# Minibinder variants against RNA polymerase subunit sigma-70

The target is bacterial RNA polymerase subunit sigma-70.

Target sequence: MDSRLDKIYKQHGKYVYNVALGMLRNRDDAQDVTQNVFIKLHNSLDSFRGDADIKTYLYRMAINSSIDYIRRQSTHRDKLEKMEPETTVSMPDNLSFYSFIDKLDDDHKAVLLLSEIGGFKYEEIAEILQTKTGTVKSRASRAIVKLRDILAKEVLK

Starting minibinder: SRERAADLIEEIAETDDIEEAIELLKDFKEELEKHGLSEDIFHALAFLNANNFPDKEEFYKLVAEI

All structures and changes in binding described here are predictions from a computational model that assesses each interface, and none is a measurement.

## Around target Ser115 and Ile144

The first variant combines p.Leu25Phe, p.Ser38Pro and p.Asn51Tyr in the binder, and it ranks better than the starting design. Asn51, on helix 3, forms a hydrogen bond with target Glu116. Tyr51 instead packs against target Leu112, Tyr122 and Ile144 and hydrogen-bonds to Ser115, a mixed patch that suits an aromatic ring with a polar tip. Nearby, binder Leu48 gains contact with target Phe100, and binder Lys56 gains a hydrogen bond to Ser115, while binder Arg2 loses its bond to the backbone of target Val155.

Position 25 in helix 2 and position 38 in a loop have no consistent contact with the target before or after. Tyr51 is therefore the most visible candidate for the gain, but the mutations arrive together and none can be credited alone. All are carried into the template, the best design so far, on which the next variant is built.

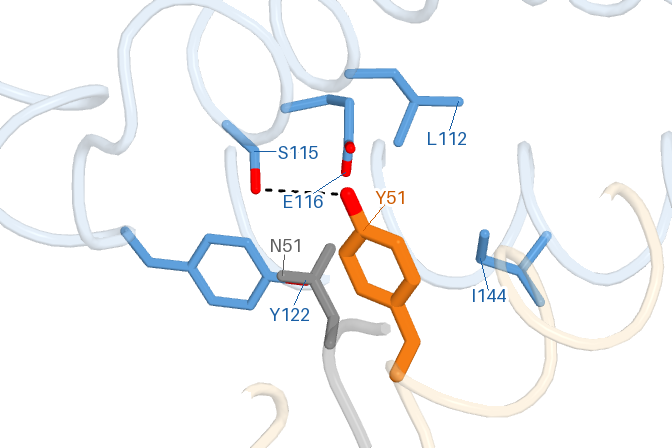
The p.Asn51Tyr site with target Leu112, Ser115, Glu116, Tyr122 and Ile144, showing the old side chain in gray, the new one in orange and target residues in blue. These views use one predicted model apiece and draw its polar contacts as dashes; the text follows the consensus of the predictions, so the two can differ.

With p.Ala13Trp in helix 1, the design ranks worse than the template. Ala13 lies against target Arg148, and the tryptophan keeps that contact while also reaching Ile144. The wider contact brings no benefit, possibly because such a large ring fits awkwardly beside residues that binder helix 3 already covers. Ala13 stays.

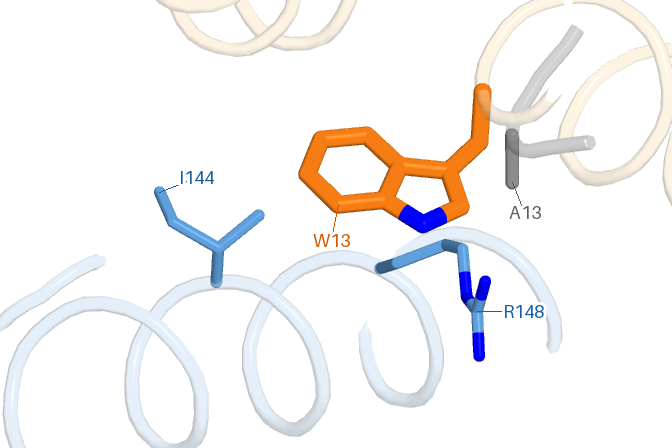
Close-up of p.Ala13Trp with target Ile144 and Arg148.

The mutation p.Lys56Gln, in helix 4, also ranks worse. Lys56 hydrogen-bonds to target Ser115, whereas Gln56 has no lasting contact with the target. Binder Leu48 also loses target Phe100, and binder Tyr51 loses Leu112. Glutamine is shorter and uncharged, so it probably serves less well at a site where lysine can reach Ser115 and complement the neighbouring acidic Glu116. The template keeps its lysine.

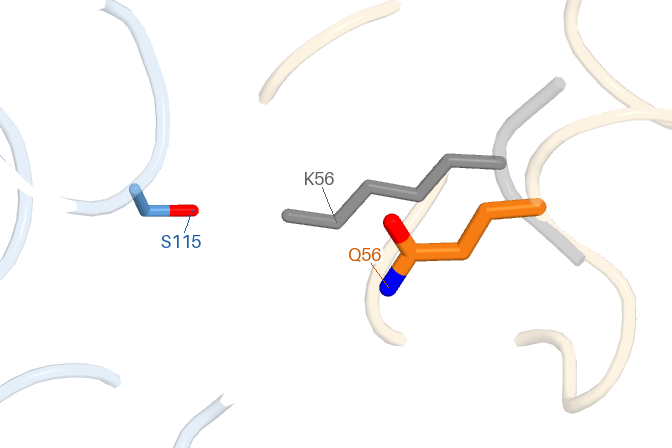
Close-up of p.Lys56Gln with target Ser115.

## The target's C-terminus and the Phe97 patch

Introducing p.Arg2Asp into the binder's N-terminal loop leaves the ranking about the same. Arg2 rests against target Val155 and Leu156 and hydrogen-bonds to the backbone of Lys157. Asp2 replaces these contacts with a backbone-to-backbone hydrogen bond to Val155, and elsewhere binder Tyr51 loses contact with target Tyr122. That the charge can be reversed with so little effect suggests this side chain contributes little. The mutation is not kept.

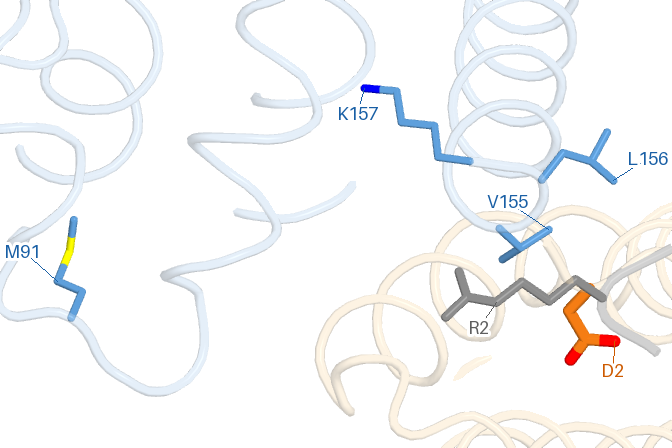
Close-up of p.Arg2Asp with target Met91, Val155, Leu156 and Lys157.

The p.Phe47Trp variant ranks roughly level with the template. Phe47, in the middle of helix 3, packs against target Phe97 and Glu116. Trp47 retains both, extends to Phe100 and Leu147, and adds a hydrogen bond to Glu116, as its ring NH allows. At the same time, binder Tyr51 loses target Leu112. The site evidently has room for a larger aromatic, but the new contacts may be offset by disturbance one helical turn away. Phe47 remains.

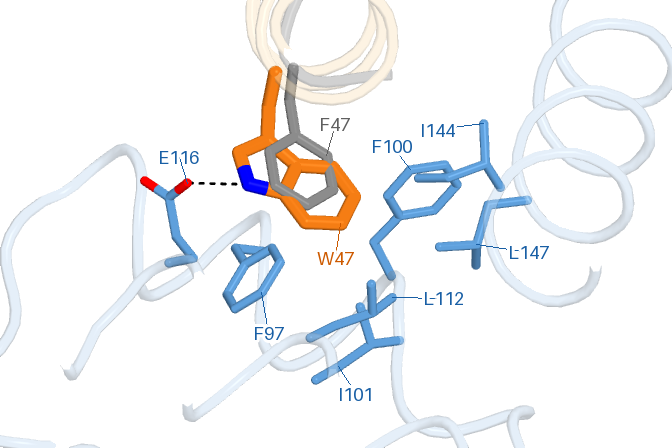
Close-up of p.Phe47Trp with target Phe97, Phe100, Ile101, Leu112, Glu116, Ile144 and Leu147.

Next, p.Ala5Tyr in helix 1 ranks better than the template. Both alanine and tyrosine pack against target Val155, although the ring offers it a broader surface. The changes in contact occur elsewhere. Binder Phe47 gains target Ile101 and Leu147, and binder Leu48 gains a backbone hydrogen bond with target Arg148. Binder Arg2 lets go of Val155 and the Lys157 backbone, and binder Ile9 no longer touches Arg148. One reading is that tyrosine shifts the binder slightly, seating helix 3 more closely at the expense of peripheral contacts. Tyr5 joins the template.

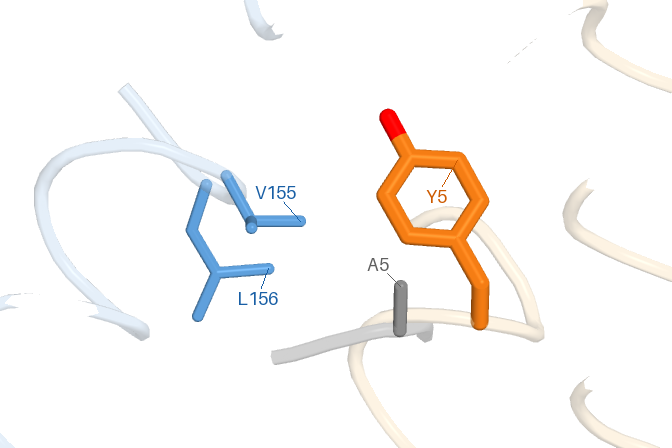
Close-up of p.Ala5Tyr with target Val155 and Leu156.

## Binder helix 3 and its neighbours

The variant carrying p.Asp40Ala ranks far worse, and the model cannot place it on the target with confidence. Asp40 sits at the start of helix 3. It touches target Ser96 in the starting design but has no stable target contact in the template, so lost contacts do not explain the result. An aspartate near the N-terminus of a helix can stabilize it by interacting with backbone NH groups and the helix dipole, and alanine may remove such support. Asp40 is retained.

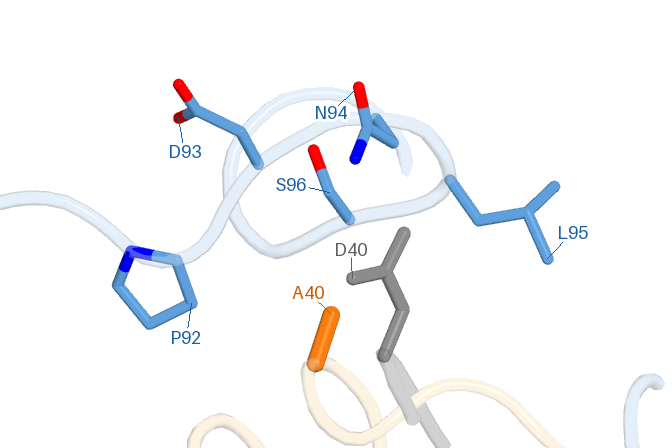
Close-up of p.Asp40Ala with target Pro92, Asp93, Asn94, Leu95 and Ser96.

Together, p.Glu19Asp, p.Asp40Pro and p.Phe47Ile rank far worse than the template, again without a reliable bound structure. Neither Glu19, in helix 2, nor Asp40 holds a steady contact with the target. Phe47, by contrast, packs against target Phe97, Phe100, Ile101, Glu116 and Leu147. Losing that ring is a plausible cause, but this variant cannot separate the mutations, and it is discarded.

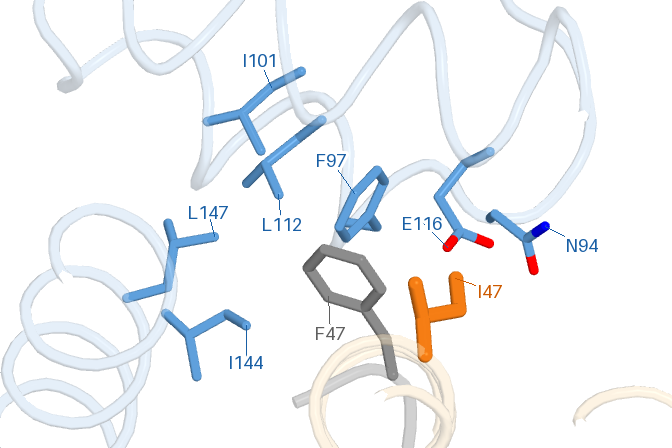
The p.Phe47Ile site in the combined variant, with target Asn94, Phe97, Ile101, Leu112, Glu116, Ile144 and Leu147.

On its own, p.Phe47Ile ranks far worse as well. No dependable binding arrangement emerges, so the isoleucine's contacts cannot be described. It is hydrophobic, but smaller than phenylalanine and branched close to the backbone, and it probably cannot span the surface between target Phe97 and Leu147. This mutation is enough to produce a large drop without the other two, and it is rejected.

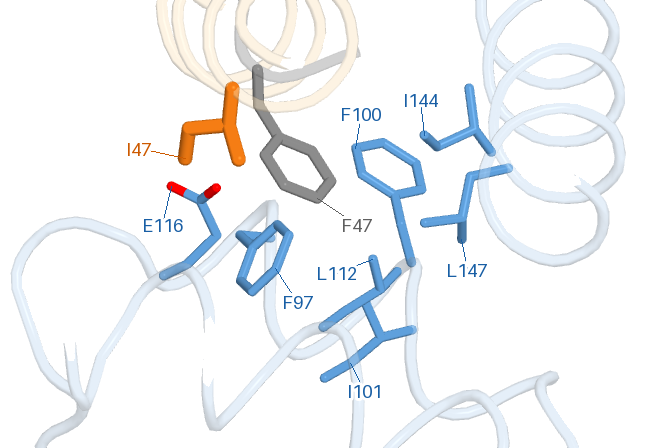
Close-up of p.Phe47Ile alone with target Phe97, Phe100, Ile101, Leu112, Glu116, Ile144 and Leu147.

Tested singly, p.Asp40Pro likewise ranks far worse and leaves the binder's placement uncertain. Proline restricts the backbone, but alanine fares badly here too, so the simpler inference is that both remove something the aspartate provides, such as its charge or its support for helix 3. The template is unchanged. The contribution of p.Glu19Asp to the earlier combination remains unknown.

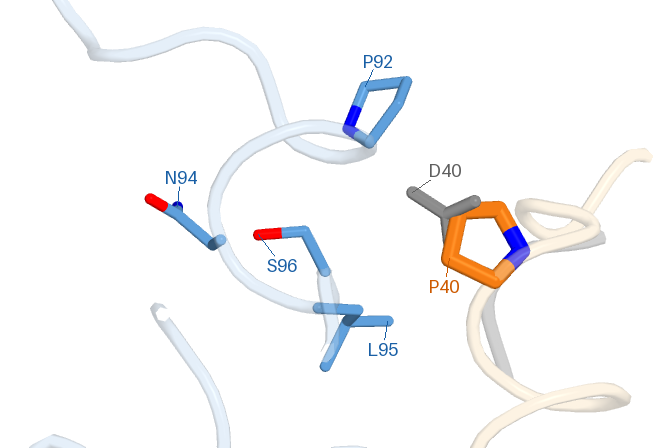
Close-up of p.Asp40Pro with target Pro92, Asn94, Leu95 and Ser96.

A far worse ranking also follows p.Phe47Leu, for which the model finds no convincing complex. Leucine suits a helix and branches farther from the backbone than isoleucine, yet it does not stand in for the phenylalanine either. Since tryptophan is tolerated, the patch around target Phe97 and Phe100 appears to need a broad aromatic side chain, with hydrophobicity alone being insufficient. Phe47 is kept.

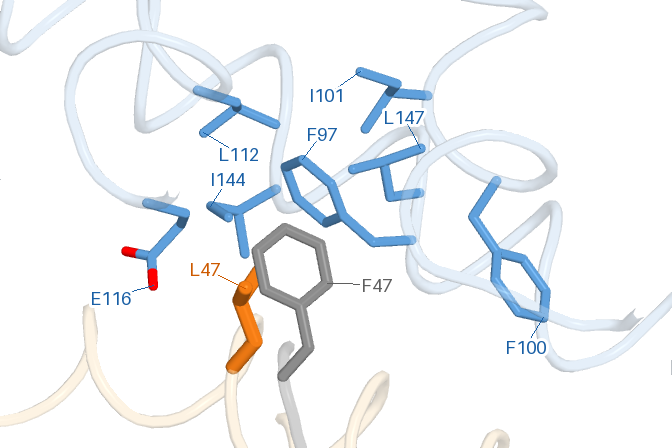
Close-up of p.Phe47Leu with target Phe97, Phe100, Ile101, Leu112, Glu116, Ile144 and Leu147.

In helix 4, p.Tyr60Leu ranks far worse than the template. Tyr60 both packs against target Glu116 and hydrogen-bonds to it, while Leu60 makes no persistent target contact. The losses spread to helix 3, where binder Phe47 releases target Ile101 and Leu147, and binder Tyr51 releases Leu112. Leucine has neither the reach of tyrosine nor a donor for the carboxylate, and the pattern suggests that Tyr60 also helps hold the neighbouring rings in place. The tyrosine stays.

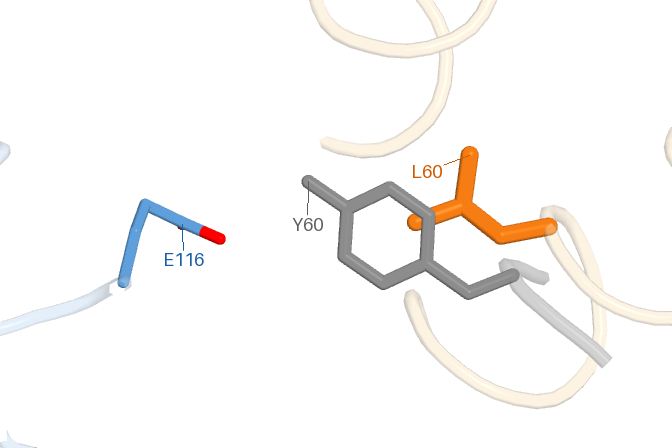
Close-up of p.Tyr60Leu with target Glu116.

The combination of p.Ala6Leu, p.Phe47Met and p.Leu48Met ranks far worse and yields no trustworthy placement. In the template, Ala6 on helix 1 touches target Leu156. Leu48 packs against target Phe100, Ile144, Leu147 and Arg148, next to the patch covered by Phe47. Flexible methionines may fill this central surface less well, and loss of the ring at position 47 fits the isoleucine and leucine results. None of these mutations is tested alone, so their shares are unresolved, and none is kept.

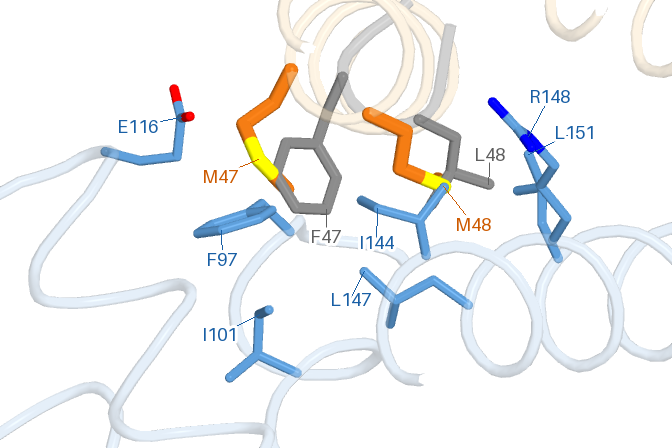
Close-up of p.Phe47Met and p.Leu48Met with target Phe97, Ile101, Glu116, Ile144, Leu147, Arg148 and Leu151.

With p.Ala6Pro, p.Asp40Pro and p.Tyr51His, the design ranks far worse, and its bound position is again in doubt. Tyr51 in the template packs against target Leu112, Glu116 and Ile144 and hydrogen-bonds to Ser115 and Glu116. The shorter histidine may not reach all these partners, and proline at position 6 could distort helix 1 beside target Leu156. However, p.Asp40Pro causes a large drop by itself, so this variant says little about the other two. It is set aside.

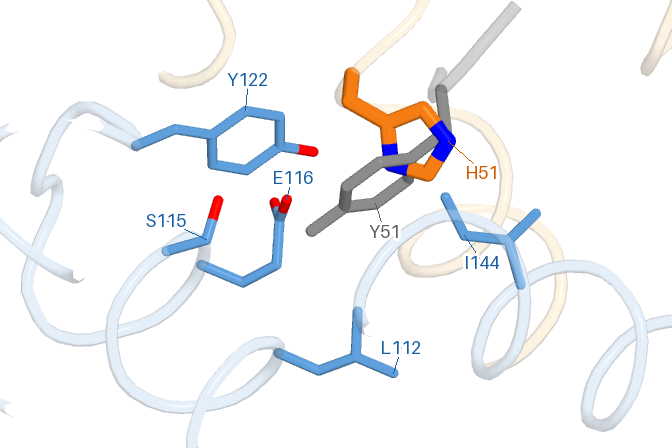
The p.Tyr51His site with target Leu112, Ser115, Glu116, Tyr122 and Ile144.

## Binder helices 1 and 4

The mutation p.Tyr5Phe ranks far worse than the template. It removes only a hydroxyl group, and Phe5 still packs against target Val155. Binder Arg2 regains hydrogen bonds to the backbone of target Val155 and Lys157, and binder Asp40 touches Ser96 again. Meanwhile, binder Phe47 loses target Leu147, and binder Asn52 loses a hydrogen bond to Arg148. This partly reverses the shift seen with p.Ala5Tyr, suggesting that tyrosine favors a seating that neither alanine nor phenylalanine does. The hydroxyl has no identified partner on the target, so the size of the drop is not well explained. Tyr5 is retained.

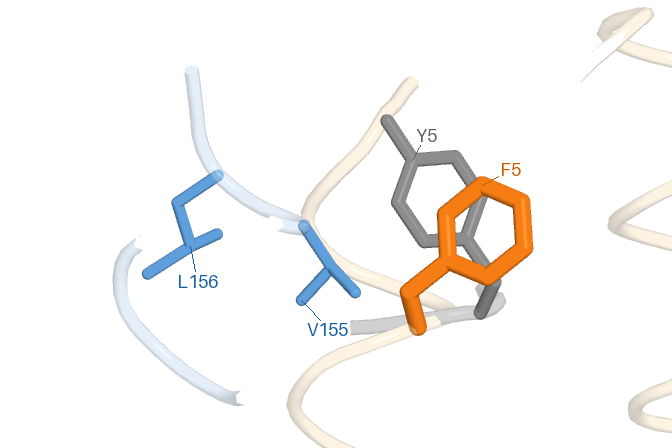
Close-up of p.Tyr5Phe with target Val155 and Leu156.

With p.Lys61Arg in helix 4, the design ranks better than the template. Neither lysine nor arginine makes a consistent contact with the target, and the positive charge is preserved. The contacts do not account for the gain, although an indirect effect on the helix that carries Lys56 and Tyr60 is possible. Arg61 is carried forward.

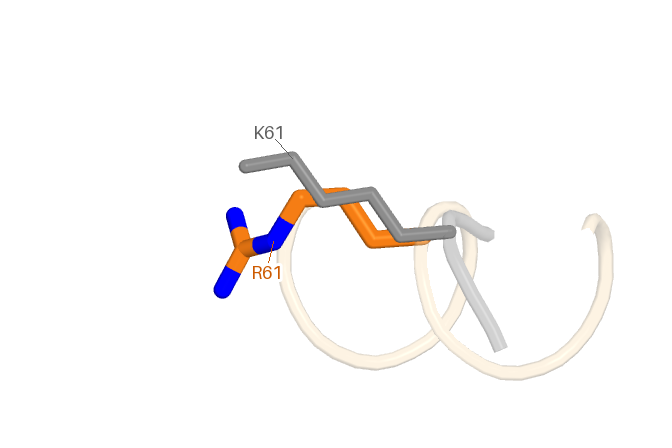
Close-up of p.Lys61Arg, with no target residue near enough to be drawn.

## The interface as a whole

The best design carries p.Ala5Tyr, p.Leu25Phe, p.Ser38Pro, p.Asn51Tyr and p.Lys61Arg. It ranks far better than the starting design, and its interface is predicted with confidence.

Final minibinder: SRERYADLIEEIAETDDIEEAIELFKDFKEELEKHGLPEDIFHALAFLNAYNFPDKEEFYRLVAEI

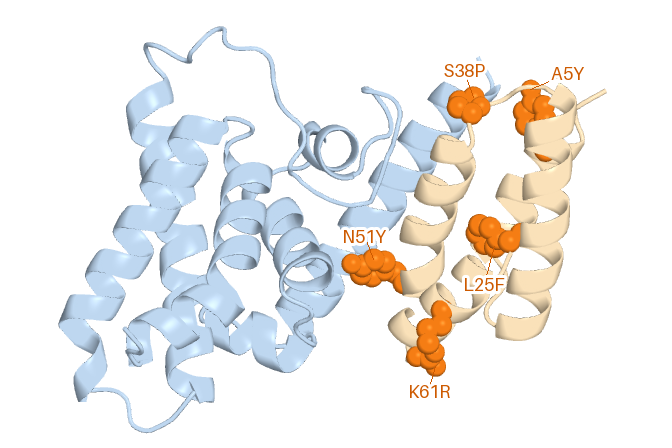
The final complex, with the target in pale blue, the binder in pale orange and the side chains that differ from the start as orange spheres.

The predictions favor a hydrophobic face on binder helix 3, centred on an aromatic residue at position 47 that covers target Phe97, Phe100, Ile101 and Leu147. Phenylalanine and tryptophan serve about equally. Leu48 extends this face toward target Ile144, Arg148 and Leu151, while Ala44 and Leu45 also meet Leu151.

At target Ser115 and Glu116, the model favors long side chains that donate hydrogen bonds. Binder Tyr51 and Tyr60 combine these with ring packing, and Lys56 adds a salt bridge to Glu116, although Tyr51 is never introduced on its own. At the target's C-terminus, binder Tyr5, Ile9 and Ile41 cover Val155, and position 5 prefers tyrosine to either alanine or phenylalanine.

The predictions argue against isoleucine or leucine at position 47, glutamine at 56, leucine at 60 and a bulky tryptophan at 13. They also favor keeping Asp40 and using Arg61, even though neither has a steady contact with the target.